# Substitutions in a nanobody designed against an actinomycete flavin reductase

## The starting complex

The target is a flavin reductase from Actinomycetes, and the binder is a 119-residue nanobody.

Target sequence: MFRRVVGRFATGVAIVTTVDDGVDHAMTVNAFTSVSLDPLLVMFCAERTARFHDTVLASGTWAVSVLPDGLRAASEHLATRGRPIAGQLDGYRVHRGPVTGAPVLSEALAAVECRTHAVHPAGDHSIVVGEVLSLDVPNPDAEPLIFHDGRYRRIAR

Starting design: QVKLQESGGGLVQPGESLTLSCAVSVRISEIYTAGWYRQAPGKQREMVASINRKGSAIYLDSVKGRFTVSRDNTKNTVKLQMNSLKPEDTAIYYCNALSLVGYEAQNYWGQGTQVTVSS

Structure prediction before any mutation:
Amino acid sequence: MFRRVVGRFATGVAIVTTVDDGVDHAMTVNAFTSVSLDPLLVMFCAERTARFHDTVLASGTWAVSVLPDGLRAASEHLATRGRPIAGQLDGYRVHRGPVTGAPVLSEALAAVECRTHAVHPAGDHSIVVGEVLSLDVPNPDAEPLIFHDGRYRRIAR
Amino acid sequence: QVKLQESGGGLVQPGESLTLSCAVSVRISEIYTAGWYRQAPGKQREMVASINRKGSAIYLDSVKGRFTVSRDNTKNTVKLQMNSLKPEDTAIYYCNALSLVGYEAQNYWGQGTQVTVSS
Repeated sequence: MFRRVVGRFATGVAIVTTVDDGVDHAMTVNAFTSVSLDPLLVMFCAERTARFHDTVLASGTWAVSVLPDGLRAASEHLATRGRPIAGQLDGYRVHRGPVTGAPVLSEALAAVECRTHAVHPAGDHSIVVGEVLSLDVPNPDAEPLIFHDGRYRRIAR
Repeated sequence: QVKLQESGGGLVQPGESLTLSCAVSVRISEIYTAGWYRQAPGKQREMVASINRKGSAIYLDSVKGRFTVSRDNTKNTVKLQMNSLKPEDTAIYYCNALSLVGYEAQNYWGQGTQVTVSS
């Protein structure tokens, strides 16, 4: 009932990425939002038992790549628990964020780089708040990948 | 309560160096990231340098190659080595730390130290 109800709220889909000891880490999220215009803050939610949770806190810097509708497979792969640690982003075009060095998906319709601003425990997740260090719209004509009713959707033409 | 105290600011000539130091009241192992921000009159505060627990650092583009941030775990301090100083580096410099208190991590700030590079 809870997942059914909250799934009625349509969202975009994003990949949160970080680099730790030279290893790239990534996780799919749809709990991503802007928080503040002064300072520029965004947030995402990370499950406390996910490997990504402790890794992103240890690194302290991360990027968000908002997914176009053509990258559904990346979303599904990077949401899968138990996926191999090495090579998570192999097969996708990435570049280094100019401020943080975190991997950014080159096909993203929008990207931000962040330094962690605050972390708040919230049940089985943490709310990770980031100060925005860079902003980009690398693919301004790309259409978003949508998540609604537990299904991937796209914007109607 | 996390307290941060900066020292090392002052007035210098262009091309000179300064070292800023920040004493931290908790063990440095309890700090996820530490760093330095600066604010010039009439401008927004900007991140100058940030360093994580493993020593990985990021820098504002205009200071890359001139500034170095470091952590000294034995003295519980964060330092900013500033070389080749320019008049545009004139600002109040603030130490910053993201520290775990209980189950939350929050940013803590020092009082600031003035750095003035004469024109």

The structures are modeled rather than measured, so every effect on binding is a prediction. Residues are numbered sequentially along each chain, not by an antibody scheme.

The binder's CDR3 lies along the target strand that runs from R115 to P121. Binder residues T33, Y37, S50 and N96 all hydrogen-bond to target R115. In CDR2, N52 meets target S59, K54 forms salt bridges with target D20 and D21, and I58 rests against target T61, V99 and T100. Each design is compared with the parent sequence, the best one so far, and all substitutions are in the binder.

## CDR2 and the end of the target helix

The first design combines N to I at position 52 with Y to R at position 103, and predicted binding deteriorates sharply. In the parent, N52 hydrogen-bonds to the backbone of target S59 and Y103 lies against target P121. Isoleucine cannot make that bond, but the variant has no reliable pose, and neither substitution can be singled out.

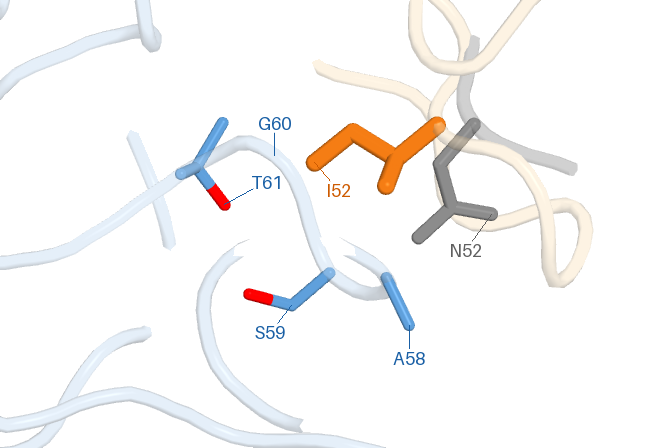
N to I at position 52, overlaid on the parent pose near target S59 and G60, with the old side chain gray, the new one orange and target residues blue. The close-ups each come from a single predicted structure, whose polar contacts are dashed; the text counts only contacts that most of the models share.

With the parent as the baseline, Y to M at position 32 plus N to Y at position 52 greatly lowers predicted affinity. M32 gains contact with target L57 and T116, while Y52 gives up the S59 bond and lies against target G60 and T61. Binder T33 also loses its bond to R115, suggesting that the pair disturbs neighboring contacts.

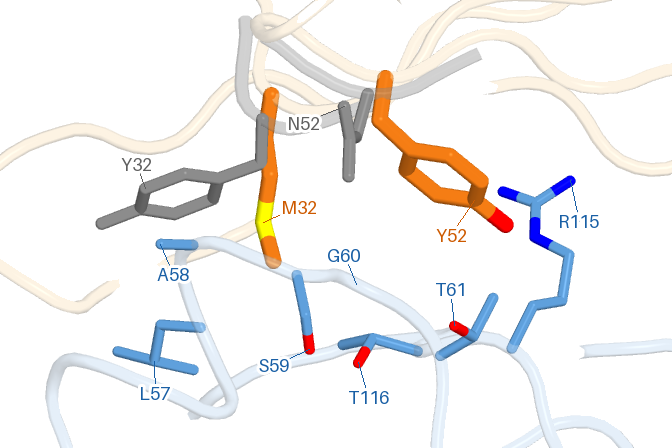
N to Y at position 52 and Y to M at position 32, with target L57 to T61, R115 and T116.

Consider K to Q at position 54, which tends to make modeled binding much worse. No dependable pose emerges. Neutral glutamine cannot reproduce the lysine's salt bridges with target D20 and D21, so the positive charge probably helps anchor CDR2.

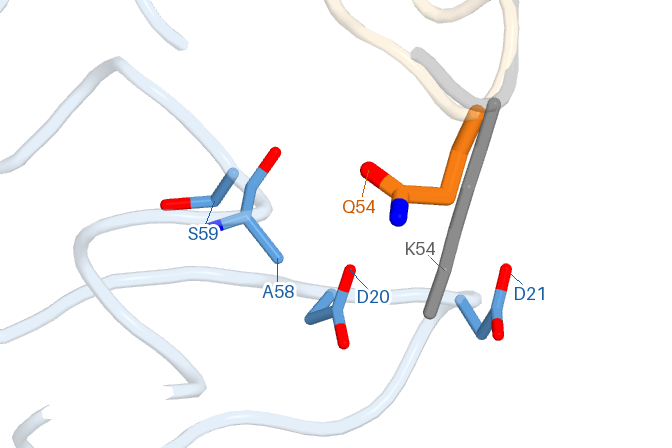
K to Q at position 54, overlaid on the parent pose beside target D20 and D21.

## The surroundings of target R115

Predicted binding strength seems higher than the parent's with T to Q at position 33 and E to S at position 104. The longer Q33 keeps contact with target G60, rests against R115 instead of hydrogen-bonding to it, and bonds to the backbone of target T116. S104 only grazes target V119 to P121, where glutamate lay against P121. The new backbone bond may help, although the two effects are not separated. Both substitutions enter the parent sequence.

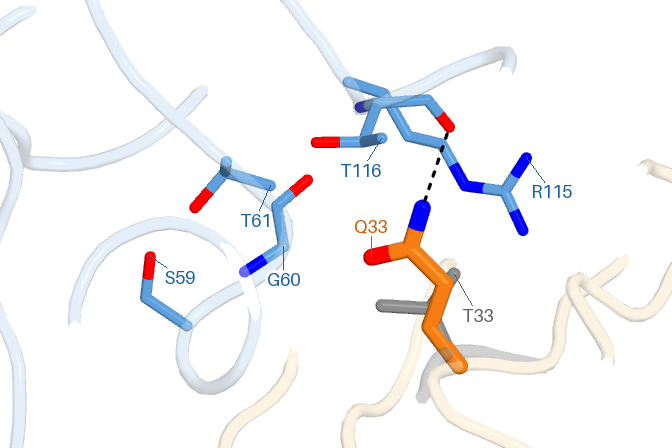
T to Q at position 33, with target G60, R115 and T116.

Carrying Y to W at position 103 and S to D at position 104, the modeled complex appears less stable. W103 meets target P121 as tyrosine did, and D104 now touches it too. These contacts do not explain the decline.

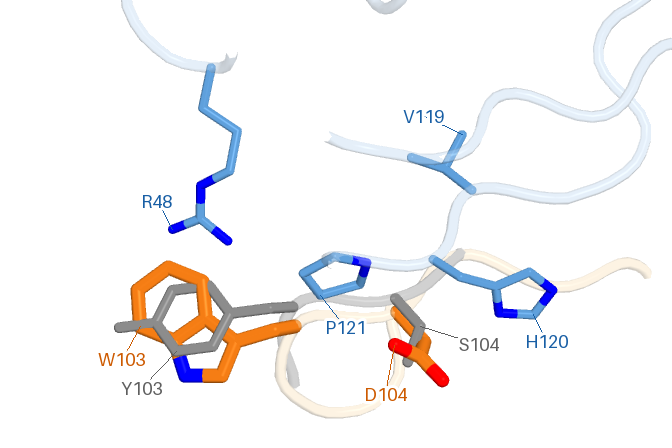
Y to W at position 103 and S to D at position 104, with target R48 and V119 to P121.

For N to A at position 96, the prediction is that binding deteriorates severely. Asparagine hydrogen-bonds to target R115, whereas alanine makes no lasting contact. Binder Q33 picks up a bond to R115, which apparently does not compensate.

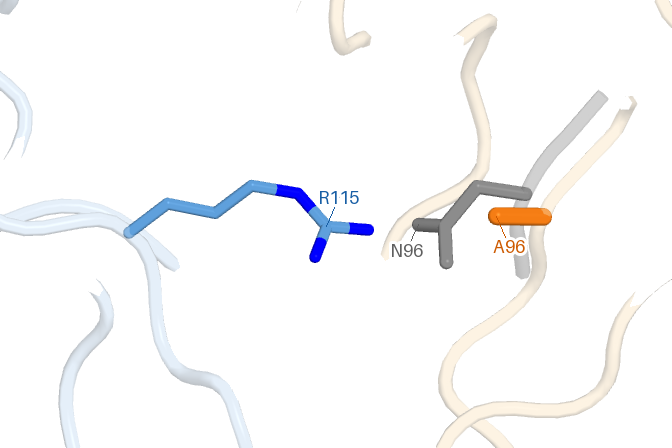
N to A at position 96, with target R115.

Relative to the parent, N to L at position 52 lowers expected affinity by a wide margin. Leucine exchanges the bond to target S59 for contact with T61, and binder S50 loses its hold on R115. Together with the earlier isoleucine and tyrosine designs, this suggests that bulky hydrophobic side chains fit poorly here.

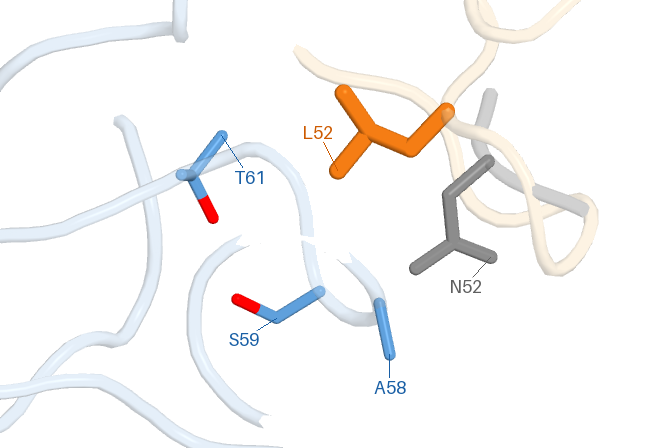
N to L at position 52, with target A58, S59 and T61.

Pairing N to A at position 52 with A to L at position 105 tends to leave predicted binding about the same. A52 loses the S59 bond and only brushes the target helix. L105 keeps the backbone hydrogen bond to target V119 and also reaches L57. The two effects could be small or could cancel, and the parent is retained.

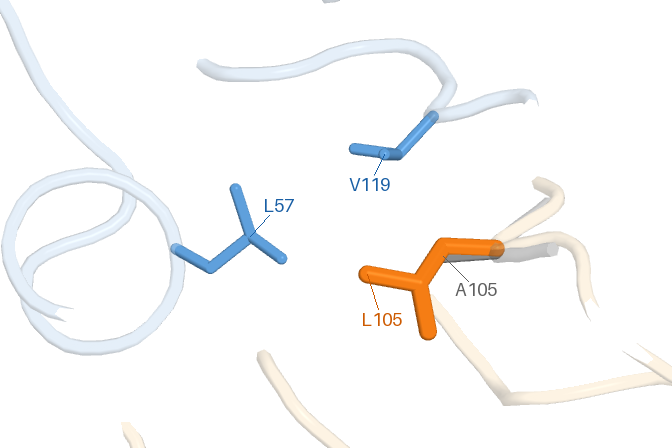
A to L at position 105, with target L57 and V119.

Computed binding strength for N to Y at position 96 seems lower than the parent's. The ring lies against target R115, but the hydrogen bonds to that arginine from both position 96 and binder S50 are lost. Surface contact appears to be an incomplete replacement for them.

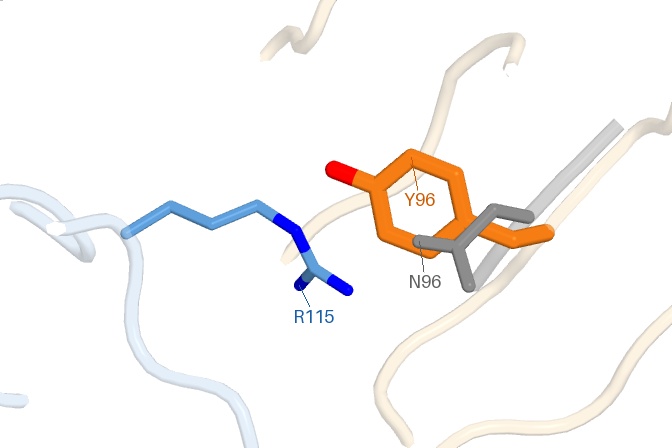
N to Y at position 96, with target R115.

With N to R at position 96, the modeled complex appears far less stable. R96 bonds to the backbone of target T116, but it places a positive charge beside R115, and binder S50 again loses its bond. Repulsion probably adds to the cost of removing the asparagine.

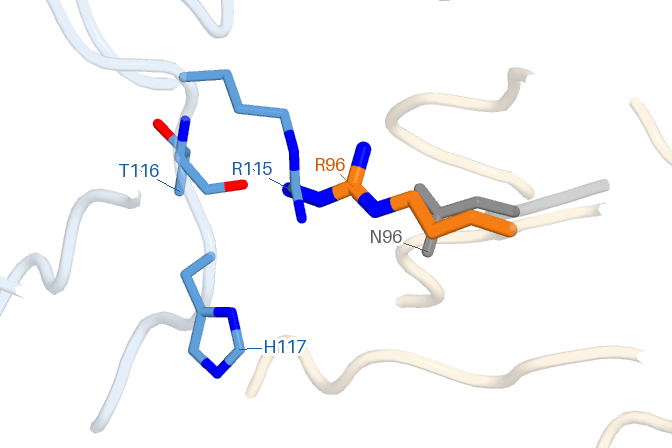
N to R at position 96, with target R115 to H117.

## The target strand and the flanking loops

When L to G at position 98 accompanies N to D at position 107, predicted binding deteriorates steeply. In the parent, L98 covers target T116 and N107 hydrogen-bonds to the backbone of target H117. Glycine removes a hydrophobic side chain and aspartate lacks the amide hydrogen-bond donor. Either could matter, and the pose is too uncertain to say which.

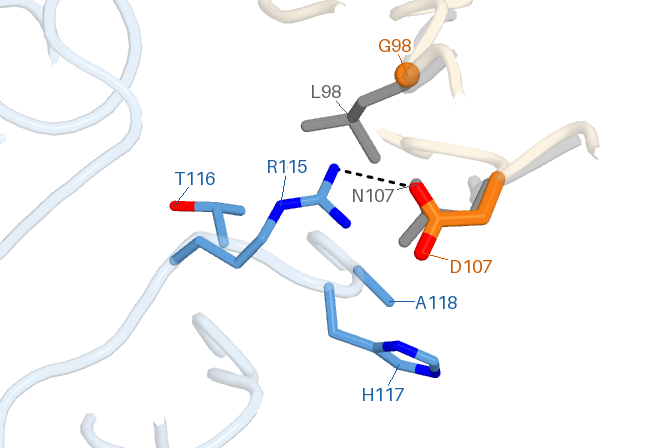
L to G at position 98 and N to D at position 107, with target R115 to A118.

Against the parent baseline, K to Y at position 54 strongly lowers predicted affinity. Tyrosine settles against target A58, and the salt bridges to D20 and D21 disappear. As with glutamine, loss of the charge is the likely cause.

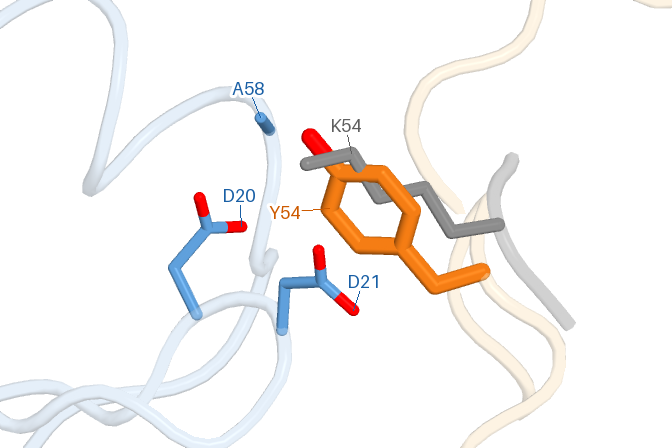
K to Y at position 54, with target D20, D21 and A58.

Consider I to T at position 58 with A to G at position 105, which tends to leave modeled binding unchanged. The smaller T58 keeps target V99 but loses T61 and T100, while G105 retains only the backbone bond to V119. New contacts, including binder Y32 with target L57 and binder L100 with V119, may offset these losses. The parent stays.

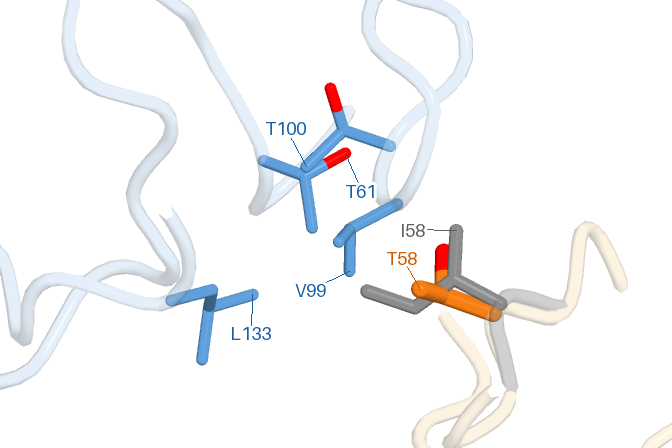
I to T at position 58, with target T61, V99, T100 and L133.

Predicted binding seems much weaker than the parent's for N to S at position 96 with L to D at position 98. No pose can be trusted. Serine may be too short to reach target R115, and aspartate puts a charge where leucine covered T116, but their contributions cannot be separated.

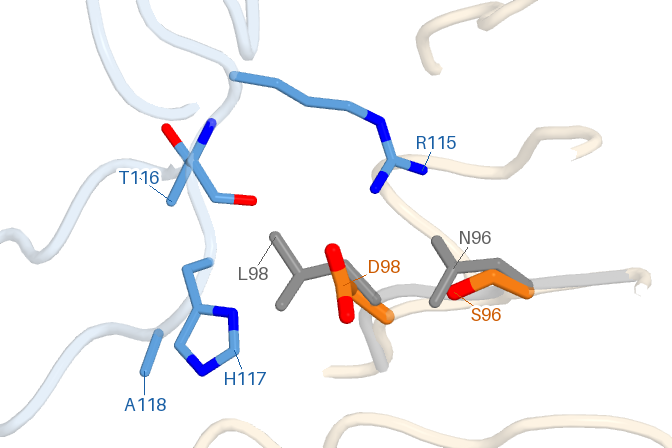
N to S at position 96 and L to D at position 98, overlaid on the parent pose along target R115 to A118.

## CDR3 and the rim of the site

Carrying A to L at position 105 alone, the modeled complex appears more stable. Leucine preserves the backbone bond and side-chain contact with target V119 and extends to L57, plausibly bridging two hydrophobic residues that alanine cannot span. Binder Q33 also gains a bond to the S59 backbone. L105 joins the parent sequence. Its benefit implies that A52 carried a cost in the earlier pairing.

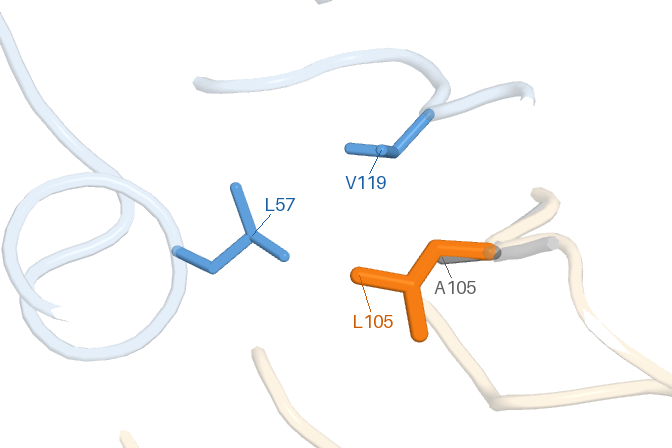
A to L at position 105 as a single substitution, with target L57 and V119.

With I to H at position 58 and S to G at position 104, predicted binding deteriorates heavily. H58 still touches target T61 and T100 and now bonds to the V99 backbone, while G104 remains peripheral. Binder Q33 loses its S59 bond, but these modest changes do not account for so large a drop.

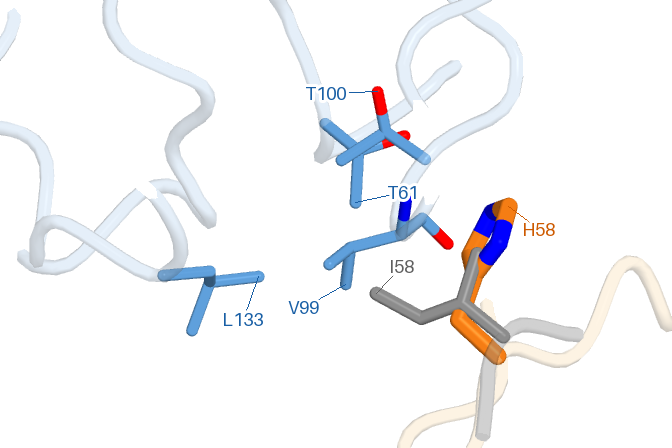
I to H at position 58, with target T61, V99, T100 and L133.

Compared with the parent, L to R at position 105 lowers expected affinity. The backbone bond to target V119 survives, but the side chain leaves L57 and V119 for P121 and comes close to target R48. Lost hydrophobic contact and like-charge repulsion are both plausible causes.

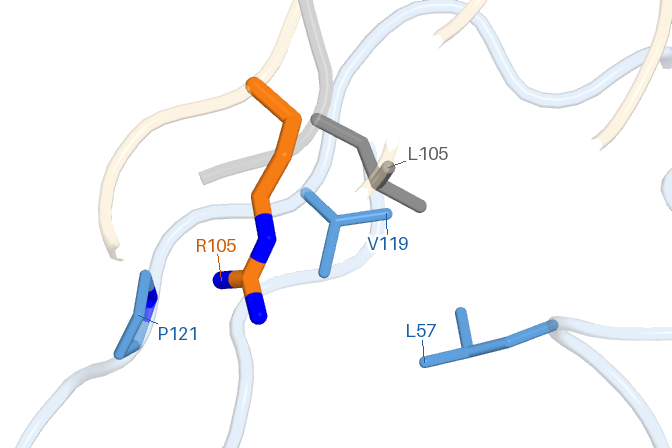
L to R at position 105, with target L57, V119 and P121.

Combining Y to E at position 103 with Q to L at position 106 tends to improve predicted binding. Tyrosine only skims target P121 in this parent, whereas E103 sits against it and forms a salt bridge with target R48. L106 lightly touches target H120, where glutamine made no stable contact. The charge pair is an attractive explanation, though neither substitution is tested alone. Both are kept.

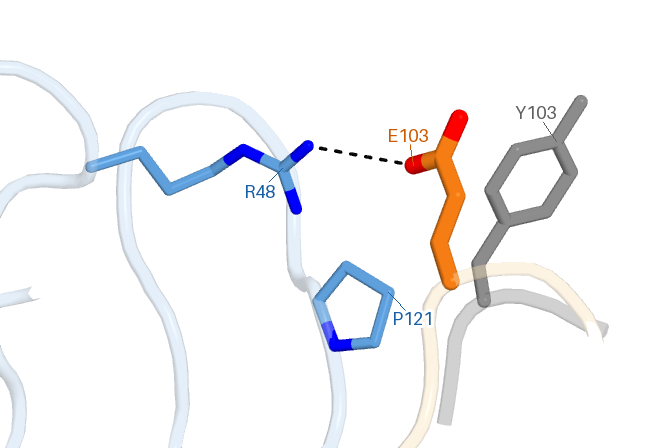
Y to E at position 103, with target R48 and P121.

## What the target favors

This design, with Q33, E103, S104, L105 and L106, is the best overall. It has a confidently modeled interface and is predicted to bind far better than the starting design.

Final sequence: QVKLQESGGGLVQPGESLTLSCAVSVRISEIYQAGWYRQAPGKQREMVASINRKGSAIYLDSVKGRFTVSRDNTKNTVKLQMNSLKPEDTAIYYCNALSLVGESLLNYWGQGTQVTVSS

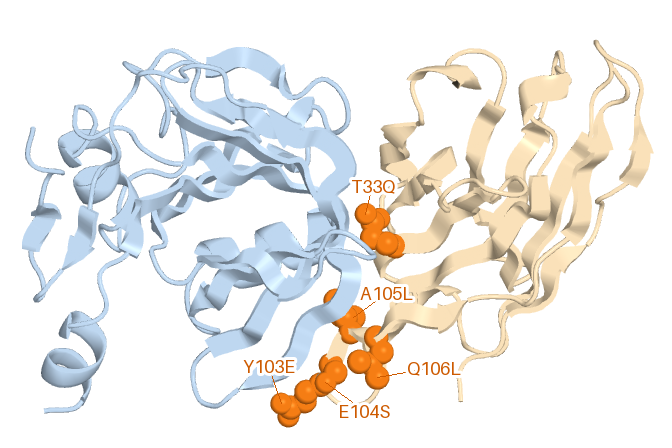
The final complex, with the target pale blue, the binder pale orange and side chains that differ from the start as orange spheres.

The predictions favor hydrogen-bonding partners around target R115, supplied by binder Y37, S50 and N96. They also favor asparagine at binder position 52 for the S59 backbone, lysine at 54 for D20 and D21, and leucine at 105 to span L57 and V119. Glutamine at 33 and glutamate at 103, facing R48, belong to improved designs but are supported only in pairs. The evidence for keeping L98 and N107 along the target strand is likewise from paired substitutions.

The models disfavor bulky hydrophobic residues at position 52, loss of the charge at 54, every tested replacement of N96, and positive side chains close to target R115 or R48.